# Side-chain swaps in an antibody Fv against a bacterial cold shock domain

The binder, an antibody Fv, covered a surface of a bacterial cold shock domain-containing protein where strands rich in aromatic side chains are bordered by charged loops.

Target sequence: MSDRLNGIVKWFSNAKGYGFIQPDEGDDVFVHHADIEMDGYRTLTEGEAVTFELVDNGTKGPRAQAVRRA

Starting Fv: VH: EVQLVESGPALVKPTQTLTLTCSFSGFSLDFDAANVSWIRQPPGKALEWLALIVIGEGKSYITYSSSLKTRLTISKDTSKSQVVLTMTNMDPVDTATYYCARTEADVEDTYFYLALWGRGTLVTVSS VL: QPVLTQPPSASGTPGQRVTISCSGSSSIIRFLHVSWYQQVPGTAPKLLIYGNNNRASGVPDRFSGSKSATSASLAISGLQSEDEADYYCAASDVTLKEVAVFGGGTKLTVL

Backbone model:
């Protein structure tokens, strides 16, 4: 189980279905639109504060999951 | 069909800054959605990825080869349908053919691949 | 920085099957997706295989790709003289800072 981290959305594209979060510390972290937790259309806006779990499950590289607006 | 064409100087002196342009030849309605990489290949040597620009929502996300990132700048010029690479402090070891490539992403499996390559442009770094 | 290792050369006779390997550390290549590129001397690379085992448009089905936890392979069946070229593997994942890491290349000779 990963601790929750804080970050700022660095870039997100609705058309591409993914983006990157800049954590408070460390390198940018990838986010897939399906891992955004919200009602309706799953999207993020550049500059938006979020919380997330950093997950590495052994079949794909590390990524943000359970991403929520702060 | 979209084709990529690299342009820039064939000869650069040591310490100078190299500027290369990747132009889309032919019509492309999706330039603003396109991902573009730069790759180089020294004569008789292996390919080396240099930089990626991801273009979407009128904004770009950029990443560079970790070993060269202090020397590289990639940008787009939307009005000209061009991507520009700048590499500072050129040295004879930087002699290579430089390619741009349209880079595709498979979002579901989360990887990139270099789907369409330009023909390349040879840059020689010599006194 | 991951390192991908390919044999520097491979050879076969027309009609035979040849394989070219691409190996790396087990923890890195397991996360990554492999693509394969053909480079005929004097020309730009051309995509053959992406996502470990998907053929690019226009690539004959005698080209195939596979991957295990520690290595990937390109197989060419029914080898033809025009298959003589350099072949590069590359590994990628959108979560890596390095968008593509290339192997050293394999020169395939058709005897």
């Amino acid at each position: 189980m990963s601790d929750r981290l804080n970050g700022i959305v660095k870039w997100f594209s609705n058309a591409k279905g993914y983006g990157f979060i800049q954590p408070d510390e460390g390198d940018d972290v990838f986010v897939h639109h399906a891992d955004i937790e919200m009602d309706g259309y799953r999207t993020l806006t550049e500059g938006e504060a979020v919380t997330f779990e950093l997950v590495d499950n052994g079949t794909k590289g590390p990524r943000a999951q359970a991403v929520r607006r702060a | 069909e979209v084709q990529l064409v690299e342009s820039g100087p064939a000869l650069v002196k040591p310490t100078q800054t190299l500027t290369l342009t990747c132009s889309f030849s032919g019509f492309s309605l999706d330039f603003d959605a396109a991902n573009v990489s730069w790759i180089r290949q020294p004569p008789g040597k292996a390919l080396e990825w240099l930089a990626l620009i991801v273009i979407g929502e009128g904004k770009s996300y950029i990443t560079y080869s970790s070993s060269l990132k202090t020397r590289l700048t990639i940008s787009k010029d939307t009005s000209k349908s061009q991507v520009v690479l700048t590499m500072t402090n050129m040295d004879p070891v930087d002699t290579a053919t430089y390619y741009c490539a349209r880079t595709e992403a498979d979002v579901e499996d989360t990887y990139f691949y270099l789907a369409l390559w330009g023909r390349g442009t040879l840059v020689t770094v010599s006194s | 920085q991951p390192v991908l290792t390919q044999p520097p050369s491979a050879s076969g006779t027309p009609g035979q099957r040849v394989t070219i390997s691409c190996s790396g550390s087990s923890s890195i290549i397991r996360f990554l997706h492999v693509s394969w590129y053909q480079q005929v001397p004097g020309t730009a690379p051309k995509l053959l295989i992406y996502g470990n085992n998907n053929r690019a448009s226009g690539v004959p089905d005698r080209f195939s790709g596979s991957k295990s936890a520690t290595s990937a392979s390109l197989a060419i069946s029914g080898l033809q003289s025009e298959d003589e070229a350099d072949y590069y593997c590359a590994a990628s994942d959108v979560t890596l800072k390095e968008v593509a890491v290339f192997g050293g290349g394999t020169k395939l000779t058709v005897l």

All structures and binding effects were computed, and none was tested experimentally. Each design was compared with the reference, the best design up to that point. Binder residues are labelled heavy or light, all others belong to the target, and numbering is sequential along each chain.

## 1. Heavy E57W + light T95W

Heavy E57 hydrogen-bonded to S13 and the backbone of N14 and A15, while light T95 rested against F30, G61 and P62. Together, the swaps lowered predicted affinity. No reliable pose emerged, but lost hydrogen bonds or crowding by either tryptophan may have been responsible.

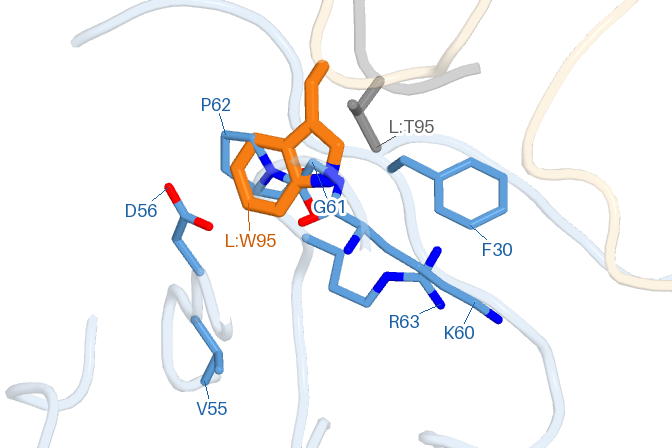
Light T95W laid onto the earlier pose near F30, G61 and P62, with the old side chain gray, the new one orange and target residues blue. Each close-up shows one of several predicted models, with close polar atoms joined by dashes; only those that persist from model to model count as bonds in the text.

## 2. Light F31R

Light F31 lay along the target loop from G58 to G61. The swap was a predicted improvement and entered the reference. Arginine traded that packing for a salt bridge with D56, and the backbone of heavy V107 and E108 gained hydrogen bonds to R63. A complementary charge apparently suited this loop better than an aromatic ring.

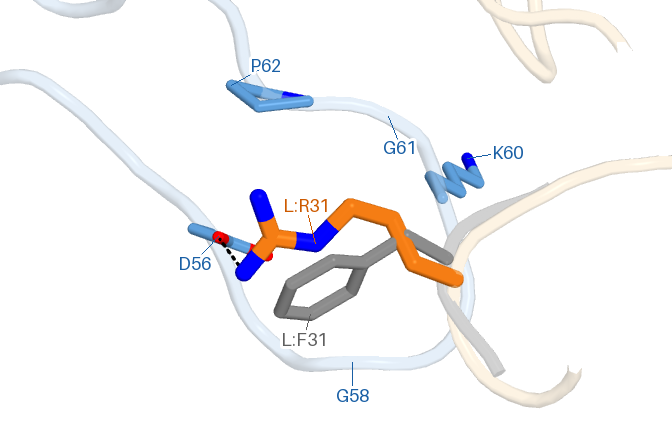
Light F31R near D56, G58 and K60, with the old binder laid onto the new pose.

## 3. Heavy N35L

Heavy N35 hydrogen-bonded to K16. When leucine was introduced, predicted binding declined sharply. The complex could not be modelled confidently, but leucine cannot accept a hydrogen bond and probably deprived the lysine of a polar partner.

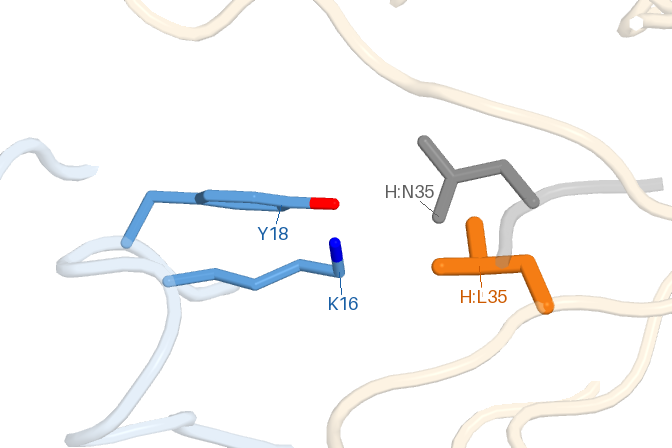
Heavy N35L beside K16 and Y18.

## 4. Light H33P

Light H33 only grazed T59 and K60. The swap left predicted affinity about the same and was not kept. Proline made no lasting target contact, and although some packing appeared elsewhere, the result suggested that the histidine contributed little.

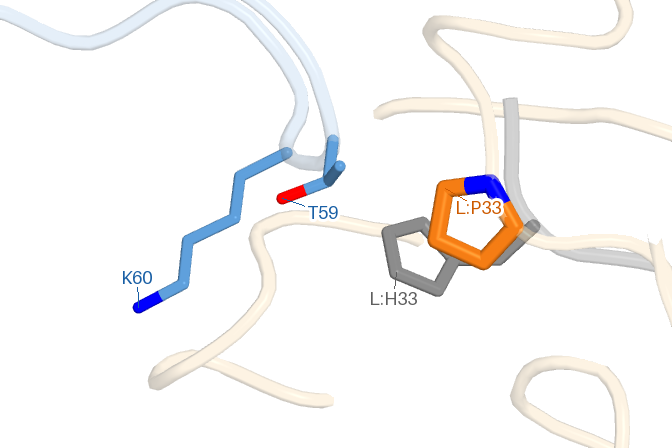
Light H33P near T59 and K60.

## 5. Heavy D109W + light K97H

Heavy D109 brushed K60 and G61, and light K97 formed a salt bridge with D27. The prediction for the pair was a large impairment, with no dependable pose. Histidine, being mostly neutral, may have broken the bridge, and tryptophan put bulk in place of a negative charge near K60. Neither effect was isolated.

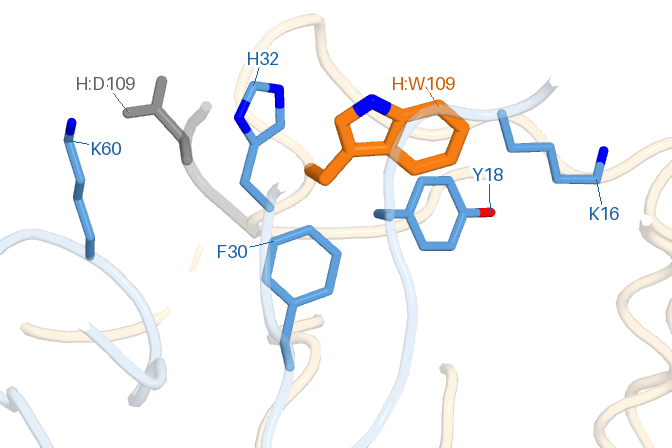
Heavy D109W laid onto the earlier pose near F30, H32 and K60.

## 6. Heavy I55V + S60T + Y61F + V107L

Heavy I55 hydrogen-bonded to K16 through its backbone, and heavy S60 skimmed W11. Heavy Y61 contacted K10, W11 and F20 and hydrogen-bonded to D28, while heavy V107 sat against Y18, F30 and H32, its backbone bonded to R63. With these swaps, predicted binding fell steeply. No trustworthy pose was available to show why, though the missing hydroxyl or the larger leucine could have contributed.

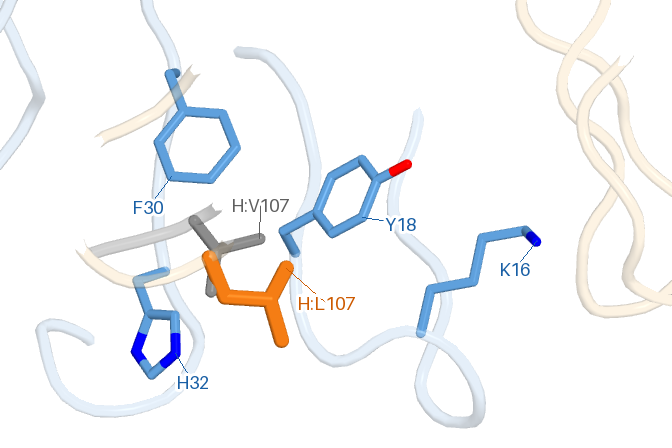
Heavy V107L near Y18, F30 and H32.

## 7. Heavy V54I + S60D

Heavy V54 lay against W11 and K16, whereas heavy S60 scarcely reached W11. The pair raised predicted affinity greatly and was carried forward. Both positions kept their partners, while heavy E57 regained a backbone hydrogen bond from A15, lost in design 2, and light L96 met F30. Isoleucine may have filled the space beside W11 better, and aspartate may have helped electrostatically, but their shares were unresolved.

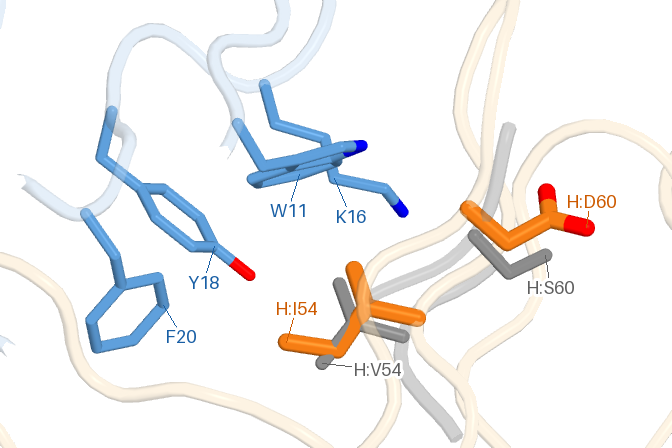
Heavy V54I + S60D near W11, K16 and F20.

## 8. Heavy I55N + K59E + D109G + light R31Y

Heavy I55 and D109 lightly touched target K16 and K60, respectively. Heavy K59 formed a salt bridge with E46, as light R31 did with D56. The modelled outcome was a severe impairment. The pose was uncertain, but losing both bridging charges and placing an acid near E46 offered a plausible explanation.

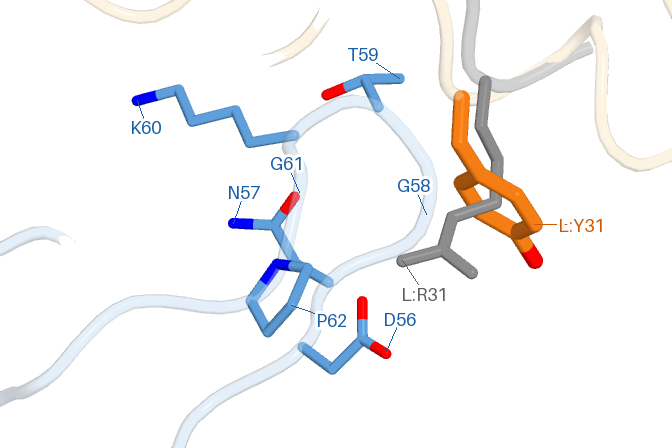
Light R31Y laid onto the earlier pose near D56, G58 and K60.

## 9. Heavy E57A + E104K + V107T + T110V

Heavy E57 held S13 through A15, and heavy E104 had no stable target contact. Heavy V107 touched Y18, F30 and H32, while heavy T110 touched F30 and hydrogen-bonded to R63. When all four were replaced, predicted binding declined. Alanine lost the glutamate's contacts, and lysine made none. Heavy T107 and V110 stayed on F30 but released H32 and R63, respectively. The lost hydrogen bonds were a possible cause.

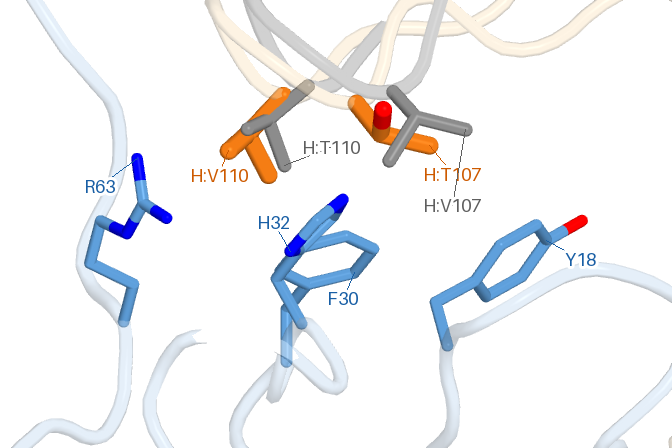
Heavy V107T + T110V beside Y18, F30, H32 and R63.

## 10. Heavy E57L + A105Y + F112I + light V94I

Heavy E57 bonded to S13 through A15. Heavy A105 and F112 grazed Y18, and light V94 grazed G61 and P62. The swaps lowered predicted affinity substantially and left no credible pose. Removal of the glutamate was again a candidate cause, although the other changes could not be excluded.

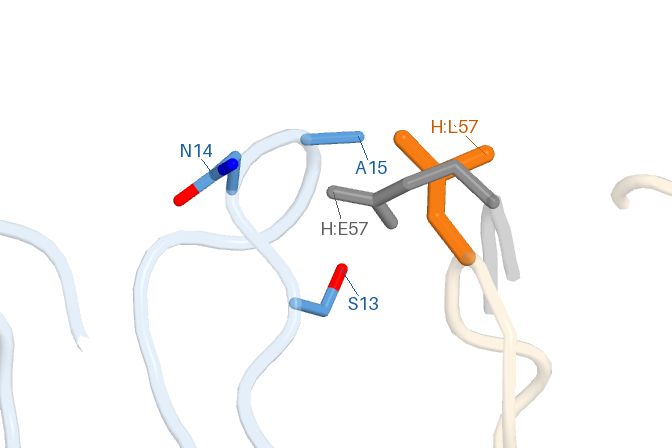
Heavy E57L beside S13, N14 and A15.

## 11. Heavy Y61F

Heavy Y61 laid its ring against K10, W11 and F20 and hydrogen-bonded to D28. The swap was a predicted impairment. Phenylalanine preserved the ring contacts but lost the bond, and light L96 slipped off F30. Since only the hydroxyl was removed, its bond to D28 probably mattered.

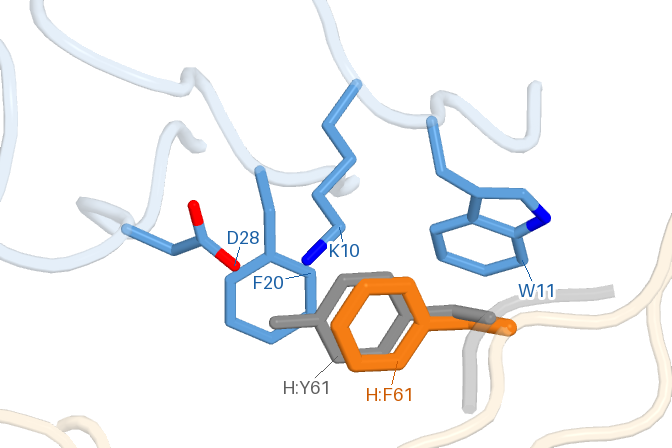
Heavy Y61F among K10, W11, F20 and D28.

## 12. Heavy A34V + V107T + light H33G + E98D

Heavy A34 brushed K16, and heavy V107 contacted Y18, F30 and H32. Light H33 skimmed T59, while light E98 had no regular target partner. Once the swaps were introduced, modelled binding weakened. Heavy V34 still brushed K16, heavy T107 lost H32, and neither new light residue engaged the target. Heavy E108 also lost a salt bridge with K60, so the cost may have been partly indirect.

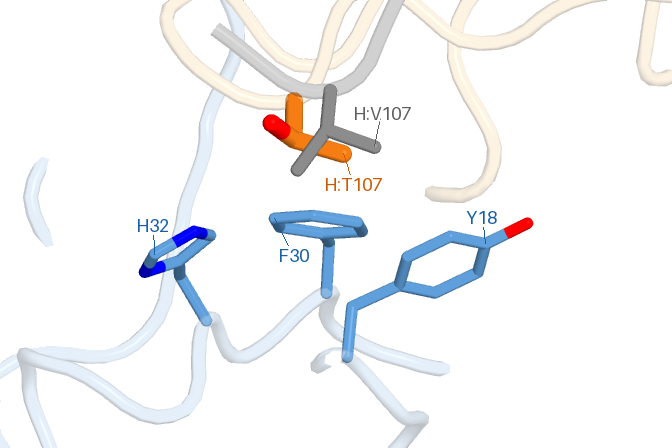
Heavy V107T near Y18, F30 and H32.

## 13. Heavy D60N + V107A + T110L + light L96Y

Heavy D60 grazed W11. The other three residues converged on F30, with light L96 also touching F20 and heavy T110 bonding to R63. The combination reduced predicted affinity. Heavy N60 still grazed W11, heavy A107 retained only Y18, and light Y96 disengaged. Heavy L110 touched F30, K60 and R63 without the hydrogen bond. Thinner coverage of the aromatic strands was a likely reason.

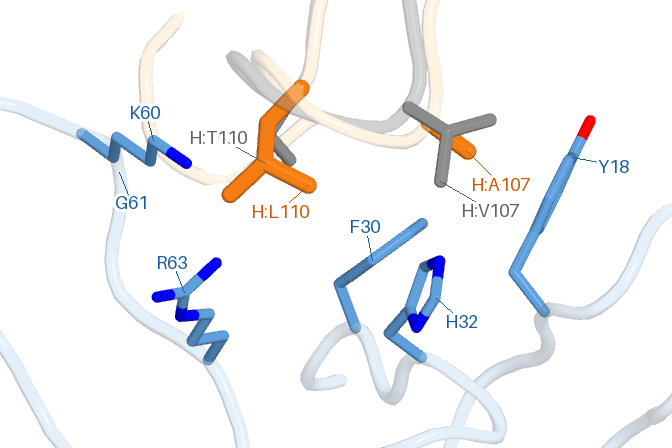
Heavy V107A + T110L near Y18, F30, K60 and R63.

## 14. Heavy K59R + D60V + E108Q + light K97R

Salt bridges linked heavy K59 to E46, heavy E108 to K60 and light K97 to D27, while heavy D60 skimmed W11. A large impairment was predicted. Both arginines kept their bridges, but heavy R59 lost the lysine's backbone bond to W11. Heavy V60 remained marginal, heavy Q108 hardly reached K60, and light L96 left F20 and F30. Retaining the positive charges apparently could not make up for these losses.

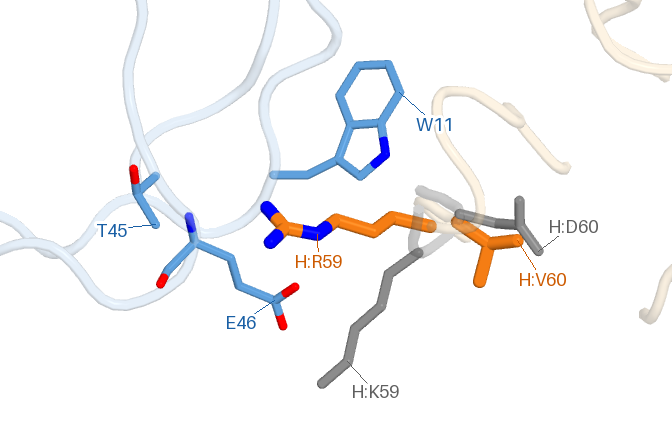
Heavy K59R + D60V near W11, T45 and E46.

## 15. Heavy A33L + V107T + T110V + light V99A

Heavy A33 bonded to K16 through its backbone, heavy V107 and T110 shared target F30, and light V99 had no persistent target contact. When these swaps were introduced, predicted binding improved, and the design became the reference. Heavy L33 kept the backbone bond and added packing against A15. Heavy T107 and V110 held F30 but gave up H32 and the R63 bond. That pair also appeared in design 9, so the accompanying swaps made the difference, plausibly through the leucine contact and the retention of heavy E57.

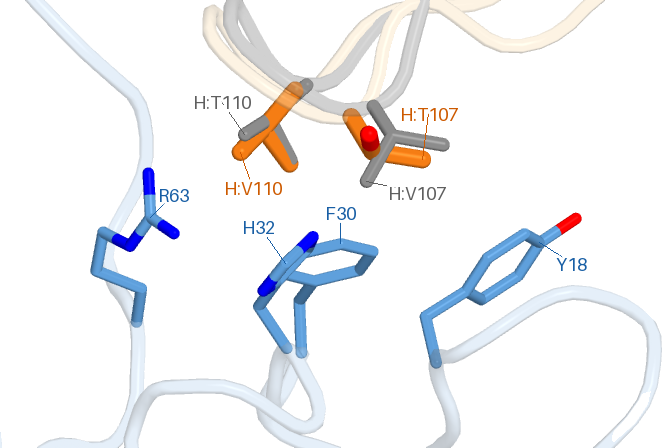
Heavy V107T + T110V with Y18, F30, H32 and R63.

## 16. Light E98D

Light E98 made no sustained contact with the target. Shortening it lowered predicted affinity. Aspartate likewise stayed clear, while heavy A105 lost its packing against Y18 and other heavy residues gained contacts. These shifts did not explain the decline.

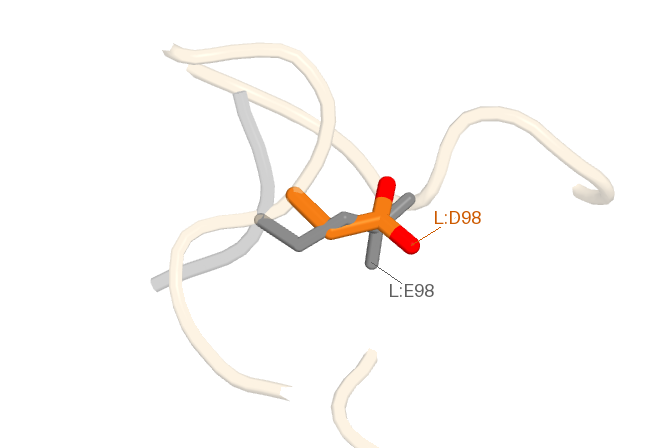
Light E98D, with no target residue close enough to be drawn.

## What the predictions favored

Design 15 was the best overall and was predicted to bind far better than the start, with a confidently modelled interface. It carried heavy A33L + V54I + S60D + V107T + T110V and light F31R + V99A.

Final Fv: VH: EVQLVESGPALVKPTQTLTLTCSFSGFSLDFDLANVSWIRQPPGKALEWLALIIIGEGKDYITYSSSLKTRLTISKDTSKSQVVLTMTNMDPVDTATYYCARTEADTEDVYFYLALWGRGTLVTVSS VL: QPVLTQPPSASGTPGQRVTISCSGSSSIIRRLHVSWYQQVPGTAPKLLIYGNNNRASGVPDRFSGSKSATSASLAISGLQSEDEADYYCAASDVTLKEAAVFGGGTKLTVL

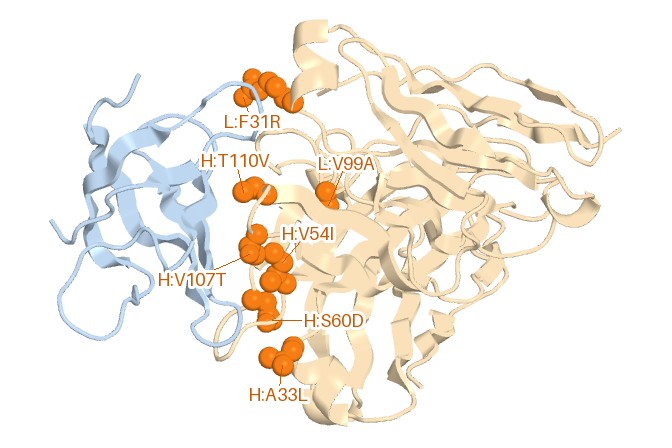
The final complex, with the target pale blue, the binder pale orange and side chains that differ from the start as orange spheres.

The predictions favored moderately sized, mostly nonpolar side chains over the aromatic strands: heavy I54 on W11, heavy T107 on Y18 and F30, heavy V110 on F30, and light L96 on F20 and F30. Heavy L33 extended this packing to A15, though none of these residues was tested alone.

Single swaps gave the clearest preferences: asparagine at heavy 35 for K16, tyrosine at heavy 61 for D28, and arginine at light 31 for D56. Combined swaps also supported keeping heavy E57 against S13 through A15, heavy K59 against E46 and light K97 against D27, along with acidic heavy residues near K60.

The predictions disfavored designs that removed these polar partners or introduced large aromatic side chains around F30. Even conservative swaps could carry a predicted cost, including one away from the target.